Researcher: This site on pyrimidine/purine nucleoside phosphorylase is mostly strands, where aromatic side chains lie among charged ones. How does a nanobody cover the greasy rings without leaving their polar neighbors unsatisfied?

The target is: MLAHKTYFEGKVQSVGFERNGRRATVGVVDAGEFHFGTEAAERMTVVSGELWAKLPGESAWRAFPAGTTFEVPAKSGFDVKASVPAAYLCEFL

The starting nanobody is: EVQLVESGGGVVQPGGSLRLSCAASGFTFNNYTMSWVRQAPGKGPEWVSAILPSSGTGYYADSVKGRFTISRDNSKNTLYLQMNSLRPEDTALYYCAKDYGPNYEPGYEISSQGTLVTVSS

Predicted starting complex, target first:
């Protein structure tokens, strides 16, 4: 069954699912600044729009336009921001 | 092991104020959003507020916006909730939560008994 979630006053919404034996989440980030934590390592793929992320150990924001991917280690987290709504796929590694 | 210890609950009259504290250990506090979640008698859990680790930006449920203020002290691994203009509807067990955010189910972790807030005349 799909698992819908609403976060940060509705500014981030996501649907969790399973594909090929692996869990994944598709989400939309509205304009704003947010934080995503990690328990497992994750691969984030930007599907539509552009996300900015501040990755662990980095002091600067990096831009990830649609079609780009970044990975985040387990037991960590990353900041995100968007100026317009952006969509992503999160795969757990 | 994640440990979260809440304090500061009590009995107050409507319109009163309380400040809750949460001492955190067993994880890198500065890497996570922290949240307050409450559970009123006979009801399911209700998310109250969250605060981002770096910017300190706070988010609030509509039911508490303008009355509650979330804050954190990253040097002391401590989360706070200032509750003003308290109403009987705010009566609940209040839990501190390590918040993993939108990609996880469940999205947050609670490891304690909470602190009871009772608002009654």

Modeller: Every structure and outcome here is computed, from comparisons of predicted interfaces, and none is measured. Numbering runs sequentially along each chain, with no antibody scheme.

At the start, the binder's CDR3 sets P102 against the target's Y7, F8, V12 and F36, and N103 against T25, F36, Y88 and C90. Binder Y104 reaches target E39 and E42. Around CDR2, binder L52 and Y59 cover target F8 and F34. Each step changes the binder, starting from the running best.

Researcher: What does T33V, in CDR1, do?

Modeller: It is predicted to be tolerated, with no clear gain, so the starting design remains the running best. Threonine only grazes the target's F8 and H35, while valine, with a methyl in place of the hydroxyl, rests against both. Binder E105 also gains a salt bridge to target K5, yet these additions bring no evident benefit.

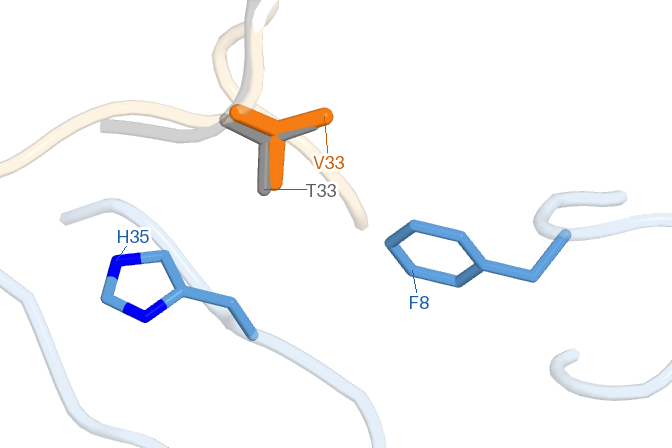
T33V, with the old side chain gray, the new one orange, and target F8 and H35 blue. Throughout, dashed lines are the polar contacts of just the one model drawn; a bond that most other predictions lack is treated as absent in the text.

Researcher: And Y59N, at the end of CDR2?

Modeller: That is predicted to be severely damaging. The tyrosine lies across the target's F8, E9, K11 and F34 and hydrogen bonds to the E33 backbone. With asparagine, no reliable binding pose emerges. A short amide probably cannot replace a ring over this aromatic patch.

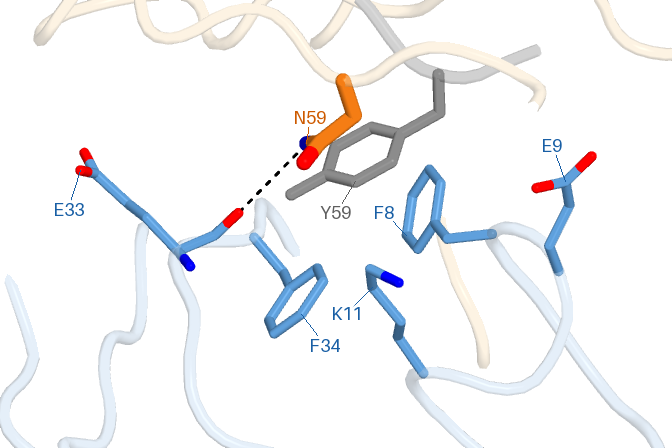
Y59N beside target F8, E9, K11, E33 and F34.

Researcher: What about N103V in CDR3?

Modeller: It is computed to be strongly unfavorable. Valine touches the target's F36, E42 and C90, but the hydrogen bonds to T25 and Y88 disappear. Binder Y104 also loses its contact with target T38 and its bonds to the E39 and A40 backbone. The position seems to need hydrogen bonding as well as bulk.

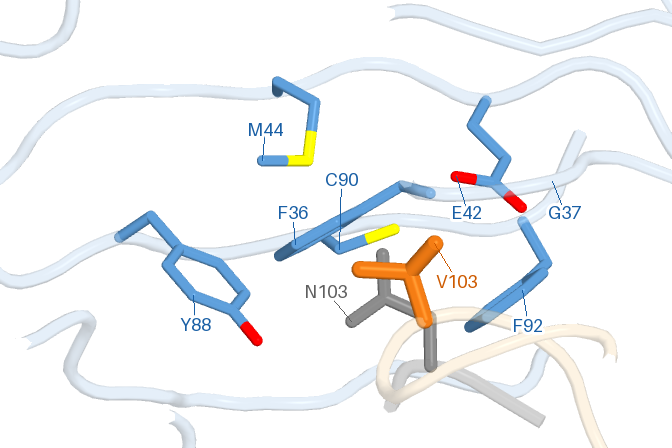
N103V among target residues including F36, E42, Y88 and C90.

Researcher: Suppose S54Y in CDR2 comes with P102W and Y104H in CDR3.

Modeller: Together they are predicted to be very damaging, and the complex has no dependable pose. Before, S54 hydrogen bonds to target D79, P102 nestles among aromatic rings, and Y104 bonds to target E42. Tryptophan may be too large or histidine too short, but their effects cannot be separated.

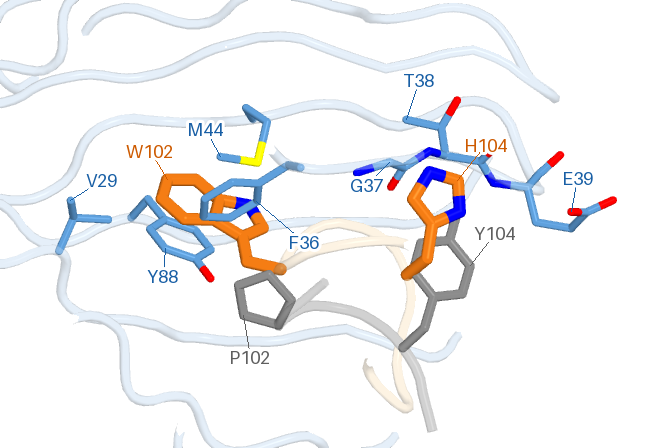
P102W and Y104H, laid onto the earlier design's pose, near target F36, G37, T38 and E39.

Researcher: How about just S54F and P102F?

Modeller: This pair is also computed to be strongly unfavorable, with no trustworthy placement, although Y104 is intact. Phenylalanine cannot make serine's hydrogen bond to target D79, and it lacks the backbone constraint of proline. Either loss could matter.

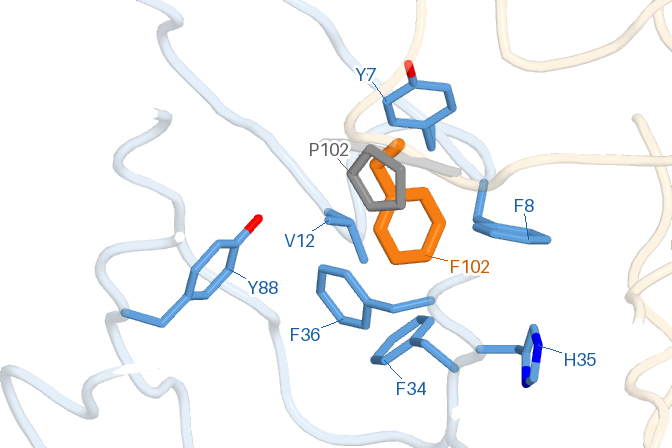
P102F with target residues including Y7, F8, V12 and F36.

Researcher: What happens with P53S in CDR2 and E105Q in CDR3?

Modeller: The step is predicted to be damaging. Serine trades proline's packing against target H35 for a hydrogen bond, and glutamine leans on target A3 where glutamate skims K5. Binder L52, N103 and Y104 lose packing against target E33, T25 and E42 respectively, suggesting that both loops sit less snugly.

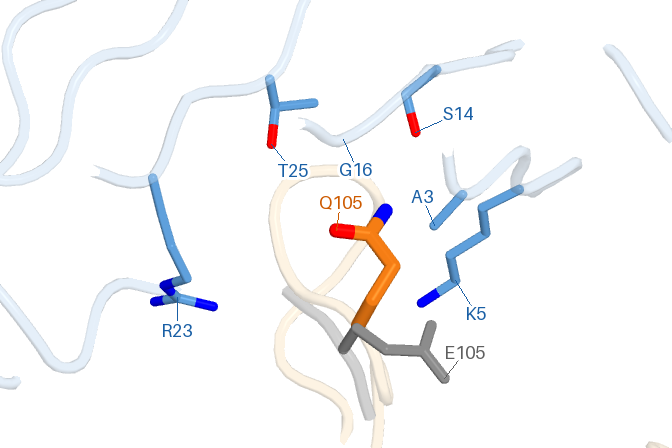
E105Q near target residues including A3, K5 and R23.

Researcher: And T33V, Y59F and N103H together?

Modeller: They are predicted to be advantageous, and this becomes the running best. V33 again meets target F8 and H35. F59 keeps the target's F8, E9 and F34, giving up K11 and the bond to E33. H103 retains asparagine's packing and its bond to target Y88, adds F92 and a hydrogen bond to E42, and shifts its backbone bond from T25 to R23. Binder Y104 stops packing against E42.

Histidine, a ring with polar nitrogens, plausibly suits an aromatic hollow containing a carboxylate. Still, T33V alone is neutral and neither other change is isolated, so the credit belongs to the combination.

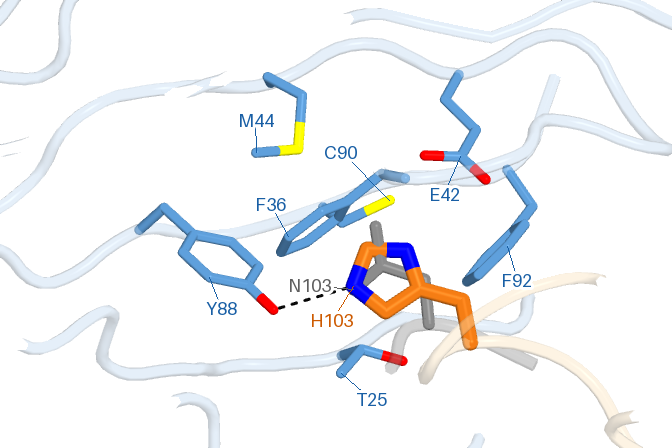
N103H amid target residues including F36, E42, Y88 and F92.

Researcher: On that background, what do N30S and N31G do in CDR1?

Modeller: They are computed to be favorable, and both are carried forward. Position 30 has no lasting target contact either way, and G31 keeps the backbone hydrogen bond to target H35. Binder P102 gains packing against target F8 relative to the running best. Glycine may let the loop relax, but the local contacts do not explain the gain.

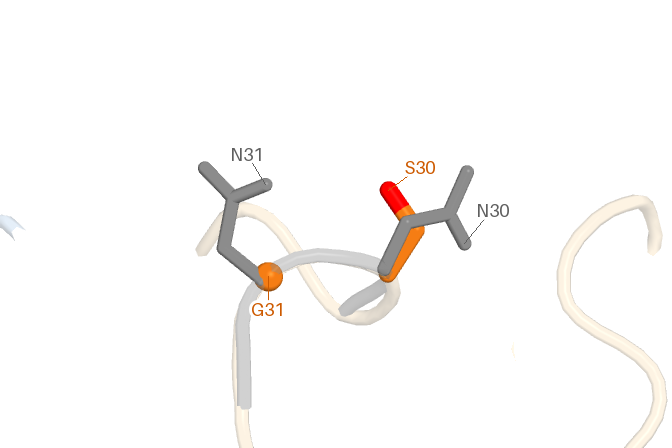
N31G and N30S, with no target residue close enough to be drawn.

Researcher: Consider the reversion V33T, with S55D in CDR2 and H103Y.

Modeller: That set is predicted to be highly damaging and yields no convincing pose. It removes the valine against target F8 and H35 and puts an acid where serine brushes target E33. It also replaces the histidine bonded to target E42 and Y88 with a longer ring. Charge repulsion and crowding are both possible causes.

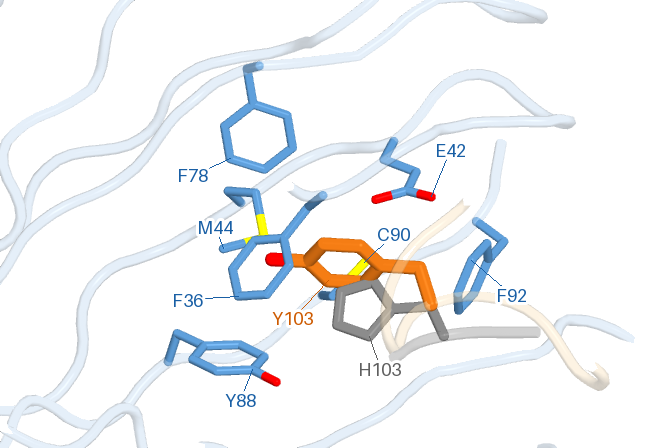
H103Y with target residues including F36, E42, M44 and Y88.

Researcher: What of G31Q, with D99N at the start of CDR3?

Modeller: The pair is computed to be unfavorable. Q31 loses the backbone bond to target H35, and N99 loses aspartate's faint contact with target Y7. Binder Y100 shifts toward the target's Y7 and F8, abandoning E39 and its backbone pairing with G37, while binder V33 leaves F8. The new contacts apparently do not repay those losses.

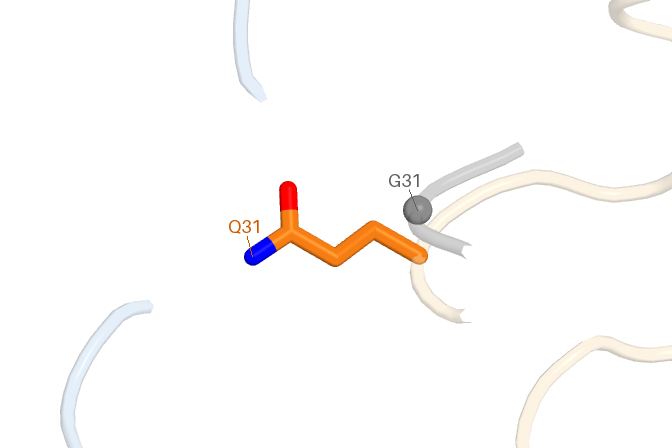
G31Q, with no target residue near enough to show.

Researcher: How do L52K in CDR2, D99S and Y104K fare?

Modeller: They are predicted to be severely damaging, leaving the binder without a reliable placement. In the running best, L52 covers the target's F8, E33 and F34, Y104 lies against T38, E39 and F92, and D99 hardly reaches Y7. Despite the nearby glutamates, lysines may be costly to bury here, though no single change is isolated.

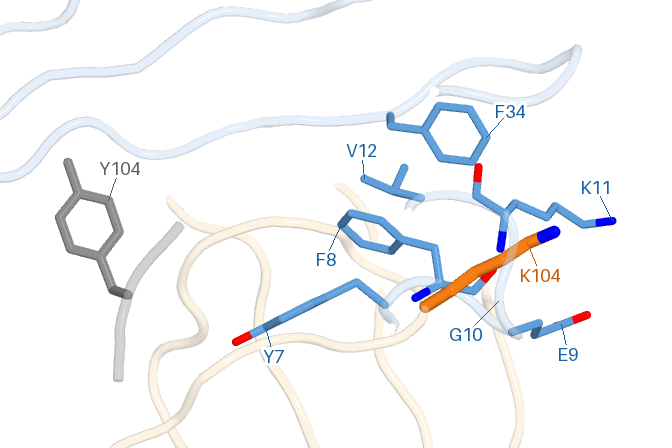
Y104K, laid onto the earlier design's pose, near target Y7, F8, E9 and F34.

Researcher: What if S55T accompanies the reversion F59Y?

Modeller: That is computed to be strongly unfavorable. Yet T55 packs and hydrogen bonds with target E33, which serine scarcely reaches, and binder T57 bonds to it too. Y59 regains target K11 and the E33 backbone. The contacts do not explain the result; stripping water from that glutamate is one possible cost.

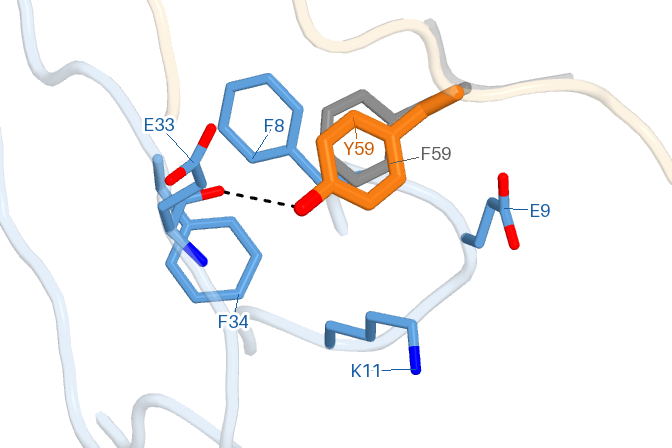
F59Y beside target F8, E9, K11, E33 and F34.

Researcher: And Y108G, further along CDR3?

Modeller: It is predicted to be advantageous and joins the running best. Neither residue holds a steady contact with the target, so the effect is probably indirect. Binder Y100 gains packing with target T38, P106 with target K5, and H103 makes a backbone bond to target Y7. In exchange, binder L52 leaves target E33, and Y104 loses target T38 and its bond to E42. Removing the ring may let the loop settle differently.

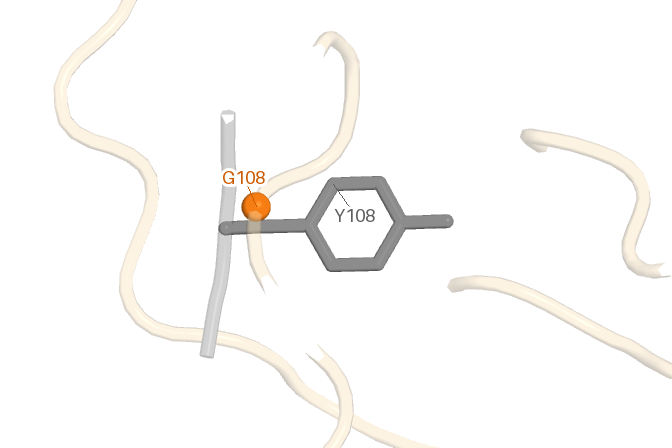
Y108G, with no target residue within drawing range.

Researcher: What do Y100K, P102W and P106D do to that loop?

Modeller: They are predicted to be very damaging, with no credible pose. Y100 had been lying along the target's G37, T38 and E39, P102 among its aromatic rings, and P106 against K5 and Y7. Replacing both prolines and the tyrosine probably disturbs the loop's shape as well as its packing.

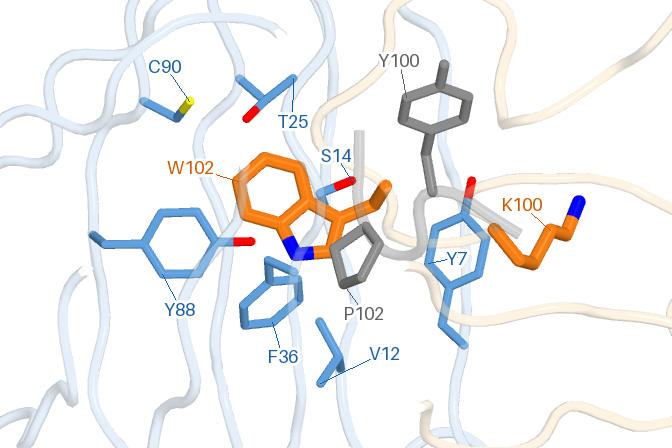
P102W and Y100K with target residues including Y7, V12, F36 and Y88.

Researcher: How about V33Y, with G101R and P106E in CDR3?

Modeller: This step is computed to be heavily unfavorable, and its pose is uncertain. V33 fits against target F8 and H35, G101 just skirts Y7 and H35, and P106 meets K5 and Y7. All the replacements are larger, so crowding is a reasonable guess.

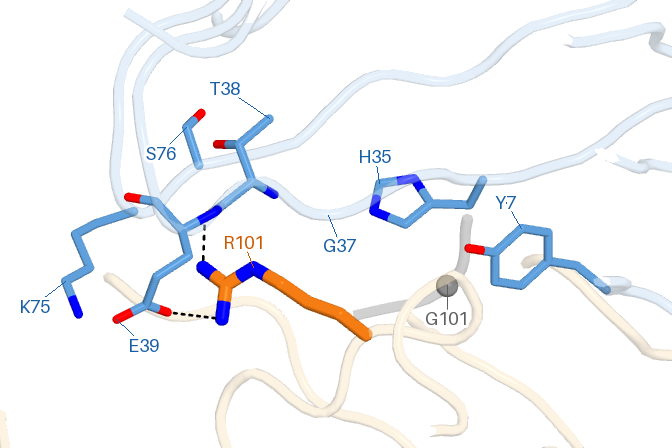
G101R near target residues including Y7, H35, G37 and E39.

Researcher: And S54Y, F59L and P102M?

Modeller: They are predicted to be severely damaging, again without a dependable pose. S54 now only brushes target D79, whereas F59 covers F8, E9 and F34, and P102 contacts Y7, F8, V12 and F36. Leucine and methionine remain hydrophobic, which hints that shape matters, but the tyrosine at 54 could also be responsible.

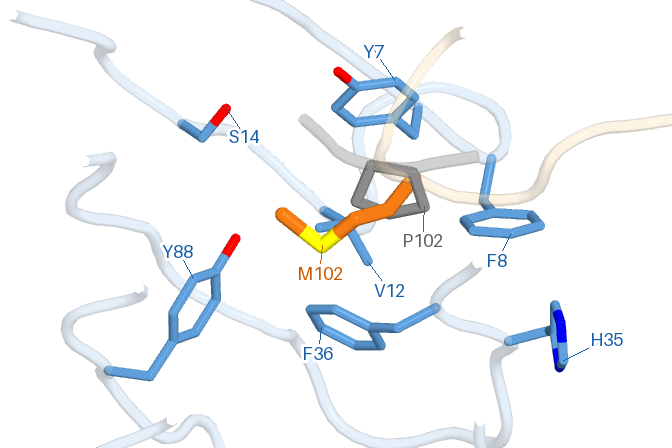
P102M among target residues including Y7, F8, V12 and F36.

Researcher: Which design comes out best overall?

Modeller: The one carrying N30S, N31G, T33V, Y59F, N103H and Y108G. It is computed to be far more favorable than the start, with a confidently predicted interface.

Its sequence is: EVQLVESGGGVVQPGGSLRLSCAASGFTFSGYVMSWVRQAPGKGPEWVSAILPSSGTGFYADSVKGRFTISRDNSKNTLYLQMNSLRPEDTALYYCAKDYGPHYEPGGEISSQGTLVTVSS

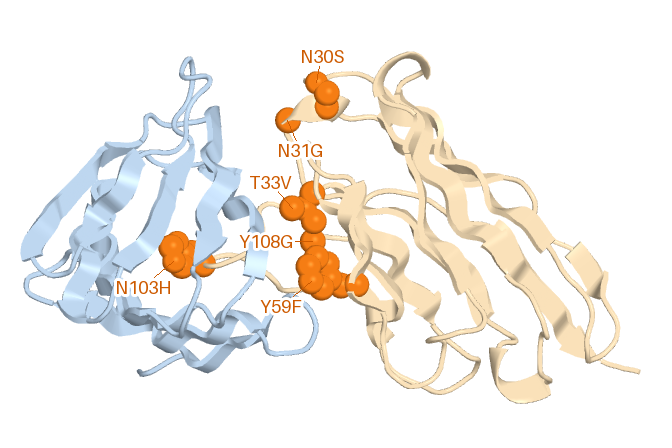
The whole final complex, with the target pale blue, the binder pale orange, and side chains that differ from the start as orange spheres.

Researcher: So what does this target want from a binder?

Modeller: The predictions favor a CDR3 that combines close packing with backbone hydrogen bonds. Binder Y100 pairs with target G37, compact P102 sits among Y7, F8, V12 and F36, and Y104 bonds to the E39 and A40 backbone. Binder P106 covers target K5 and Y7. At 103, the favored design has a modest polar ring that reaches both target E42 and Y88.

Around target F8, F34 and H35, the predictions favor nonpolar cover from binder V33, L52, P53 and F59, with Y60 and K65 holding target E9 at the edge. Small residues at binder 30, 31 and 108 appear to help indirectly.

They disfavor a short amide at 59 and valine at 103. They also disfavor combinations that enlarge 54 or 102, put charges at 52, 100, 104 or 106, or add hydrogen bonds around target E33, although the blame within each combination remains unresolved.